# A nanobody against a Rosistilla Hpt domain protein

The target was an Hpt domain protein from Rosistilla, and the sequence used may cover only one domain of it.

Target sequence: MSELPKDDKPWIDRLGECTGNHHESMVAVAEGLVMELPDVSQRLRVAIAGGTPKEIERYGHTLKSCLKYVSSGDEVALAEEIERCGRESRVSDAVALYDQLQPTVQAWQDRVQQWLDRQ

Starting nanobody: DVQLVESGGGSVQAGGSLRLSCAASGKTDDIETMGWFRQAPGKEREGVAAGLVGGTSTYYADSVKGRFTVSLDNAENTVYLQMNSLKPEDTALYYCAAADLFIFRSLKPSLWAYWGQGTQVTVSS

In silico complex, binder last:
Amino acid sequence: MSELPKDDKPWIDRLGECTGNHHESMVAVAEGLVMELPDVSQRLRVAIAGGTPKEIERYGHTLKSCLKYVSSGDEVALAEEIERCGRESRVSDAVALYDQLQPTVQAWQDRVQQWLDRQ
Amino acid sequence: DVQLVESGGGSVQAGGSLRLSCAASGKTDDIETMGWFRQAPGKEREGVAAGLVGGTSTYYADSVKGRFTVSLDNAENTVYLQMNSLKPEDTALYYCAAADLFIFRSLKPSLWAYWGQGTQVTVSS
Repeated sequence: MSELPKDDKPWIDRLGECTGNHHESMVAVAEGLVMELPDVSQRLRVAIAGGTPKEIERYGHTLKSCLKYVSSGDEVALAEEIERCGRESRVSDAVALYDQLQPTVQAWQDRVQQWLDRQ
Repeated sequence: DVQLVESGGGSVQAGGSLRLSCAASGKTDDIETMGWFRQAPGKEREGVAAGLVGGTSTYYADSVKGRFTVSLDNAENTVYLQMNSLKPEDTALYYCAAADLFIFRSLKPSLWAYWGQGTQVTVSS
């Protein structure tokens, strides 16, 4: 699990591209991300522990969608694989993927919050 | 391009219930968020409820929390609004809206890209 890139420009540029480079839209999406990342991550953990493939697919999909606003990297691919584990009822495979992904999700939550505090 | 078609509007007495539906067609693959707005005569269009396509996250205006429920059928790109305990103040033209952005917590009309033609809801005393 690697630390996030220190430079904010690439992810802010990506957020801008995804939102039409409208500052109001960028802030709205960022506010949504900070609120939803911890919730969807917790729901995914519960779904994996409970062995509920449909919920694993659902929350993996949502986590992937959230992460795509700030990244095109490995964390997006991990979320996509978790979604696939849910779709294919491979619950046990999702455990290690979730454990690998969660620190990066927390790091993005923190990074986006720091940016928001300066807006 | 995306087309949104609302249905389910009508007249009901206060305390009653209605369920609105909105089906999306066209280039729907990129739609991230669907939701509902309303406009009463002489008032500005206001957001009511929204939800993520493919997820369970939802957001509601304070005036409708506990009474209205938004839900989505991801396979059909259809959003529903279940309206319970209706009040005369809920009388409005209800619009379905969609966005290709993750903005369900933003009920500002200017941030939403696609709009239906609206369905009338009338709540009598």

The site was mostly helical. Target Gly32, Leu33, Glu36 and Tyr69 surrounded the nanobody's Phe102, in CDR3. The rest of that loop reached target Thr19, Glu24 and Met35, while CDR2 met target Glu36, Arg58 and Tyr59. Numbering runs sequentially along each chain and follows no antibody scheme.

All structures and binding outcomes here were predicted, and none was measured. Each round applied one or two swaps to the best nanobody so far, called the reference.

## CDR3 and CDR2 around target Glu36

Round 1 tested Phe102→Leu. The phenylalanine lay against target Gly32, Leu33, Glu36, Cys66 and Tyr69, with its backbone hydrogen-bonded to that tyrosine. The swap was predicted to strengthen binding and was carried forward. Leucine kept all of this except the contacts with Glu36 and Cys66. Nearby, binder Leu52 met target Glu36, and binder Gly54 and Thr56 gained hydrogen bonds to target Arg58 and Arg43, respectively, although Thr56 and Phe104 lost some packing. The smaller side chain may have let CDR2 settle more favorably.

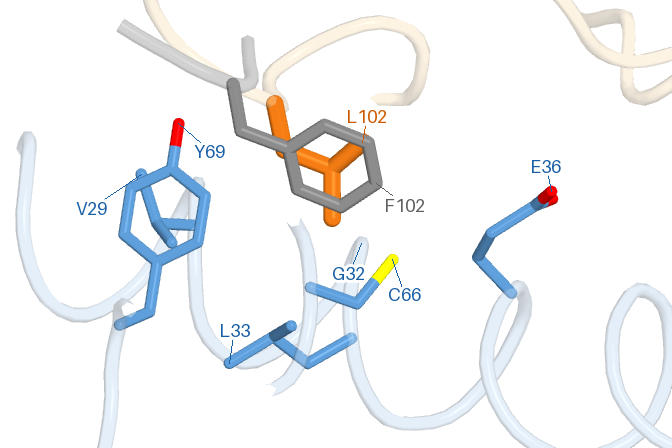
Phe102→Leu beside target Gly32, Leu33 and Tyr69, with the old side chain gray, the new one orange and target residues blue. In every panel, a dashed line is a polar contact in that particular model; a bond that most other predictions lack is treated as absent in the text.

Round 2 made Ser57→Lys in CDR2, where the serine hydrogen-bonded to target Glu36. The modelled interaction got weaker. Lysine gave up that bond and rested against target Asp39 without forming a salt bridge, suggesting that a positive charge near acidic residues was no substitute for a well-placed hydroxyl.

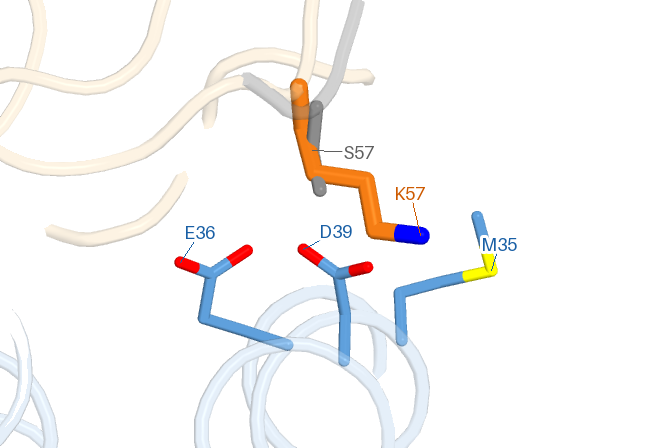
Ser57→Lys with target Met35, Glu36 and Asp39.

In round 3, Ser57→Thr replaced the same partner of target Glu36 with a close relative. This was predicted to weaken binding. Threonine retained the hydrogen bond and added packing against the glutamate, so the contacts did not explain the loss. Its branched shape may have suited the loop less well.

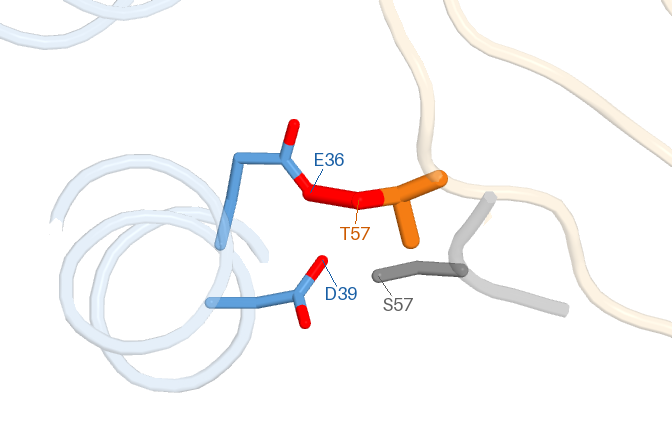
Ser57→Thr near target Glu36 and Asp39.

## CDR3 along target Thr19 to Val29

Round 4 combined Asp100→Thr + Leu101→Lys. The aspartate only grazed target Tyr69, while the leucine sat against target Thr19 and Val29. The pair was predicted to weaken binding greatly, and no reliable pose emerged. Putting a charge into a nonpolar contact was a plausible cause, but the effects of the two swaps could not be separated.

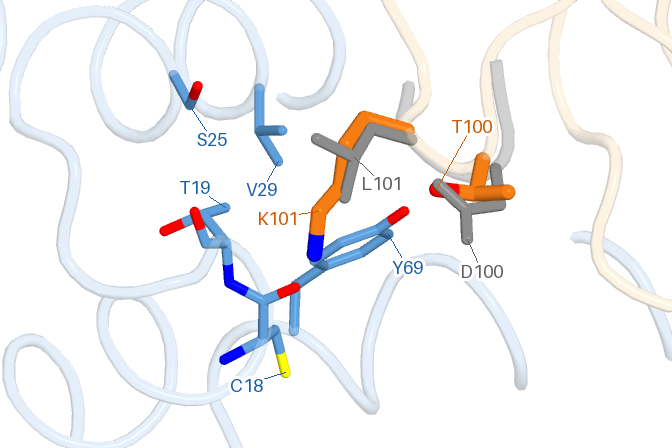
Asp100→Thr + Leu101→Lys, laid onto the reference pose, with target Thr19, Val29 and Tyr69.

Lys108→Pro, in round 5, changed a residue that lay along target Glu24 and formed a salt bridge with it. The modelled interaction became much weaker, and the nanobody could not be placed with confidence. Proline removes the charge and restricts the backbone, and either effect could have been responsible.

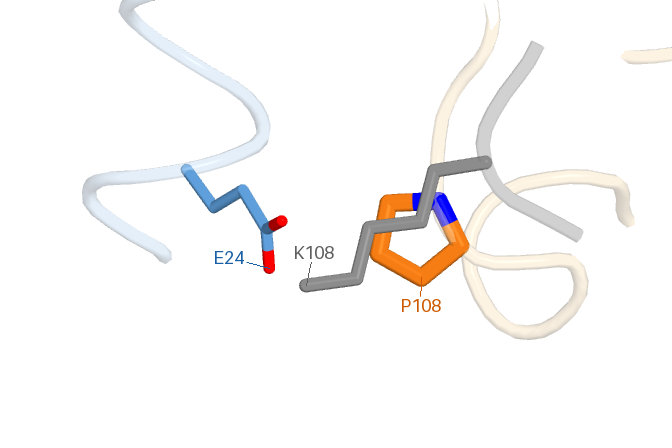
Lys108→Pro, laid onto the reference pose, next to target Glu24.

Round 6 tried Leu111→Asp at another residue in contact with target Glu24. Predicted binding weakened sharply. Aspartate found a hydrogen bond to target Ser25, but the backbone bond from binder Gly54 to target Arg58 disappeared. Trading nonpolar packing for a negative charge beside a glutamate probably cost more than the new bond returned.

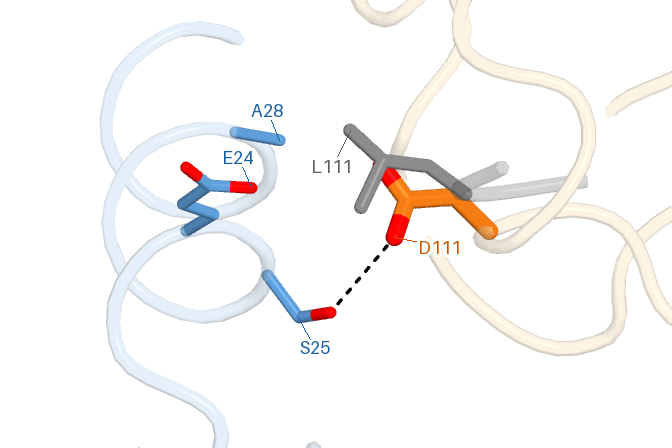
Leu111→Asp with target Glu24, Ser25 and Ala28.

Round 7 introduced Leu101→Tyr, placing a ring where leucine touched target Thr19 and Val29. The modelled interaction got far weaker. Tyrosine hydrogen-bonded to target Ser25 and packed against it, Val29 and Tyr69, yet it left Thr19, and binder Gly54 again lost its bond to target Arg58. The extra bulk may have disturbed how the whole nanobody sat.

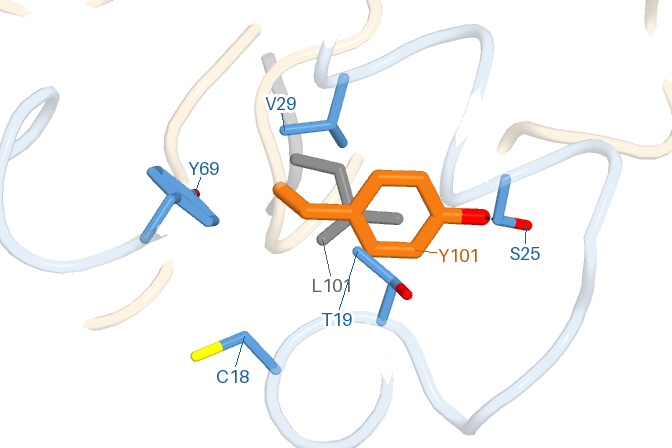
Leu101→Tyr among target Thr19, Ser25, Val29 and Tyr69.

## The CDR2 edge

Round 8 turned to Leu52→Gln, at a side chain resting on target Glu36. The swap was predicted to weaken binding substantially. Glutamine instead touched and hydrogen-bonded to target Thr62. Meanwhile, binder Leu102 came away from target Gly32 and Leu33, and binder Ile103 from target Ala28. The new polar contact appeared to come at the expense of CDR3 packing.

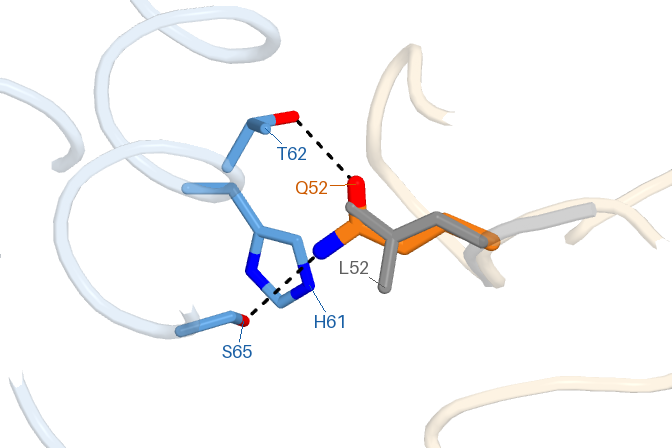
Leu52→Gln, with the earlier binder laid onto the new pose, near target His61, Thr62 and Ser65.

With Ser57→Tyr, round 9 enlarged the serine that bonded to target Glu36. Binding was predicted to weaken. The ring leaned on the glutamate without a hydrogen bond, and binder Thr56 lost its hold on target Arg43. Binder Leu102 also exchanged contact with target Gly32 for Cys66. Together with lysine and threonine, this suggested that position 57 suited a small, unbranched hydrogen-bond donor.

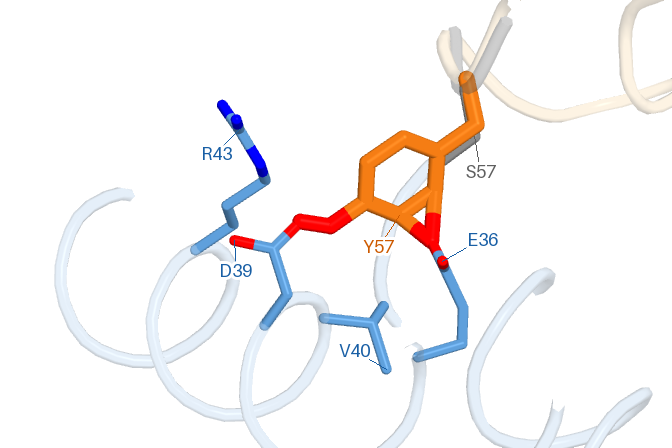
Ser57→Tyr with target Glu36, Asp39, Val40 and Arg43.

## Around target Tyr69

Round 10 examined Leu102→Pro. Leucine contacted target Gly32, Leu33 and Tyr69 and made a backbone hydrogen bond to the last. The modelled interaction weakened greatly, and the pose shifted. Proline sat against target Ser65, Cys66 and Tyr69 without that bond. Binder Glu32 gained hydrogen bonds to target His61 and Ser65, but binder Gly54, Leu101 and Ile103 all lost contacts. Proline's rigid ring and missing amide hydrogen probably disfavored the earlier loop arrangement.

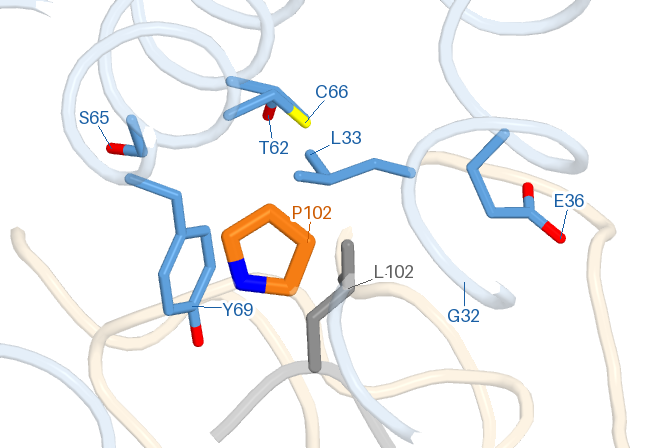
Leu102→Pro among target Gly32, Leu33, Ser65, Cys66 and Tyr69.

Round 11 made Glu32→Gln in the binder's CDR1, where the glutamate scarcely reached target Tyr69. The modelled interaction got stronger, and this variant became the reference. Glutamine both packed against the tyrosine and hydrogen-bonded to it. A neutral amide is easier to remove from water than a carboxylate, which may have allowed the closer approach.

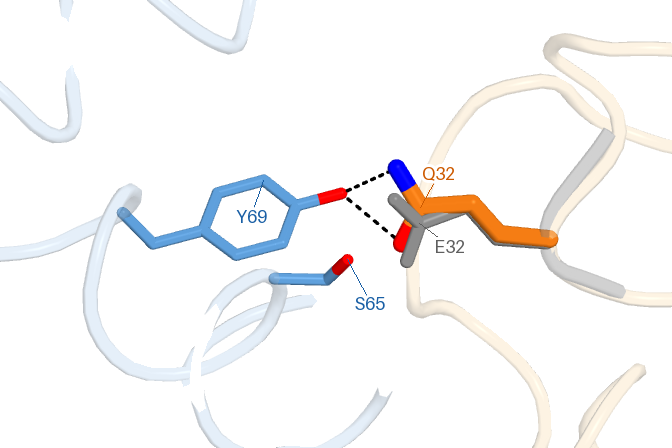
Binder Glu32→Gln beside target Ser65 and Tyr69.

Leu101→Trp followed in round 12, at a leucine that touched target Thr19 in the new reference. It was predicted to weaken binding severely and left no trustworthy pose to inspect. As with tyrosine at this position, a large ring was probably more than the space could accommodate.

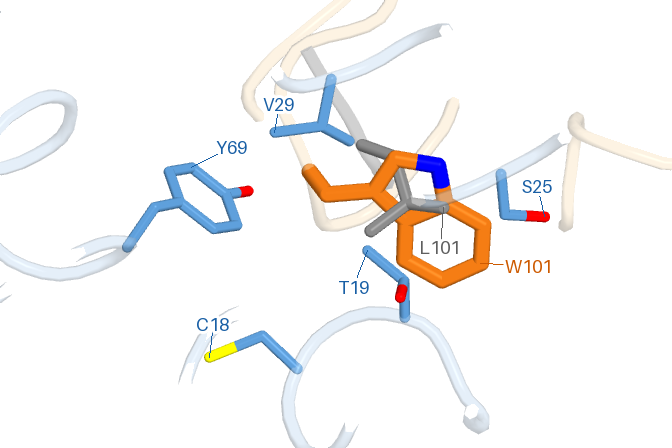
Leu101→Trp with target Cys18, Thr19, Val29 and Tyr69.

In round 13, Leu102→Asn put a polar residue of similar size where leucine met target Gly32, Leu33 and Tyr69. The modelled interaction became weaker. Asparagine preserved the packing and backbone bond with Tyr69 but lost the other two partners, and binder Gln32 stopped packing against that tyrosine. The position seemed to need nonpolar surface as well as its backbone bond.

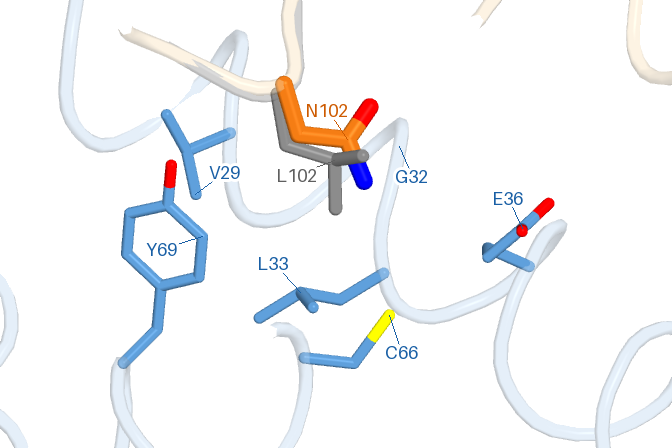
Leu102→Asn near target Gly32, Leu33 and Tyr69.

## Along target Ala28 to Asp39

Round 14 paired Leu52→Phe + Phe104→Tyr. In the reference, Leu52 touched target Glu36, and Phe104 lay across target Gly32, Met35 and Glu36. The pair was predicted to strengthen binding greatly, and both swaps were kept. Phe52 spanned target Glu36 and Thr62, while Tyr104 narrowed its packing to Glu36 and hydrogen-bonded to it. Binder Leu102 also reached that glutamate, although binder Gly54 lost its bond to target Arg58. Enclosing the glutamate while giving it another donor was a likely benefit, but neither swap was tested alone.

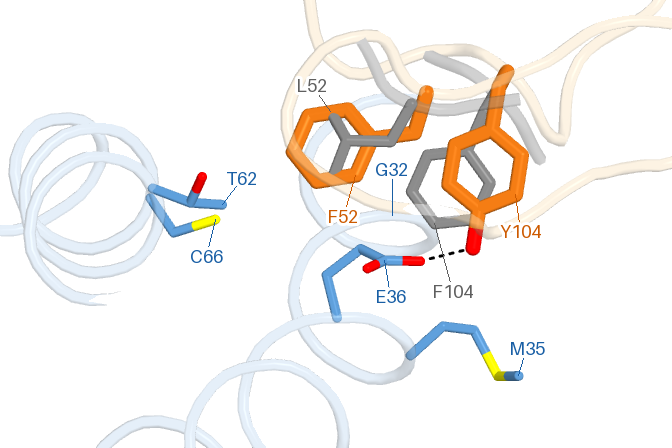
Leu52→Phe + Phe104→Tyr with target Gly32, Met35, Glu36 and Thr62.

Round 15 applied Ser57→Lys + Ile103→Leu, changing the serine bonded to target Glu36 and an isoleucine seated on target Ala28. The modelled interaction got much weaker. Lys57 lay against target Met35 and Asp39, and Leu103 only brushed target Ala28. Binder Tyr104 left target Glu36 for Glu31 and Met35, and binder Phe52 lost target Thr62. Losing hydrogen bonds to Glu36 probably mattered. Lysine alone had been unfavorable in an earlier reference, but each swap's share here remained unknown.

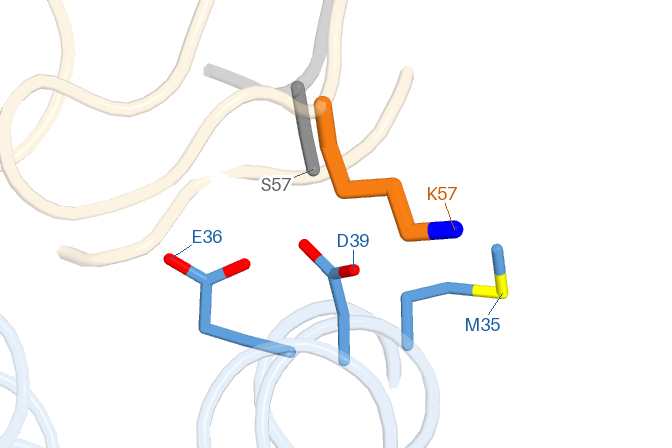
Ser57→Lys beside target Met35, Glu36 and Asp39.

## The interface as a whole

The best design came from round 14 and carried Glu32→Gln + Leu52→Phe + Phe102→Leu + Phe104→Tyr. Its interface was modelled with confidence, and its predicted binding was much stronger than that of the starting nanobody.

Final sequence: DVQLVESGGGSVQAGGSLRLSCAASGKTDDIQTMGWFRQAPGKEREGVAAGFVGGTSTYYADSVKGRFTVSLDNAENTVYLQMNSLKPEDTALYYCAAADLLIYRSLKPSLWAYWGQGTQVTVSS

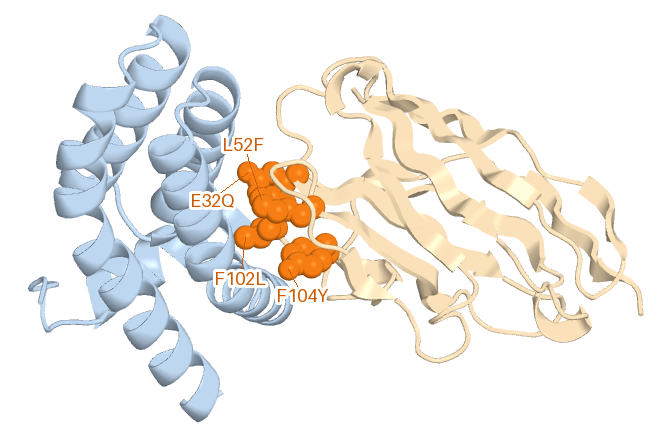
The final complex, with the target pale blue, the binder pale orange and side chains that differ from the start as orange spheres.

The predictions favored a binder built around target Glu36 and Tyr69. At the glutamate, that meant hydroxyls from binder Ser57 and Tyr104 and nonpolar cover from Phe52, with the two rings supported only as a pair. At the tyrosine, it meant a neutral amide at binder position 32 and a medium-sized hydrophobic residue at 102 that kept its backbone bond. Along the flank, the models favored keeping Leu101 against target Thr19 and Val29, and both the positive Lys108 and nonpolar Leu111 against target Glu24.

They disfavored larger residues at binder position 57, big rings at 101, polar amides at 52 or 102, proline at 102 or 108, and an acid at 111. Several of those variants gained a hydrogen bond and were still predicted to bind much more weakly, so a new contact was best judged alongside what the other loops lost.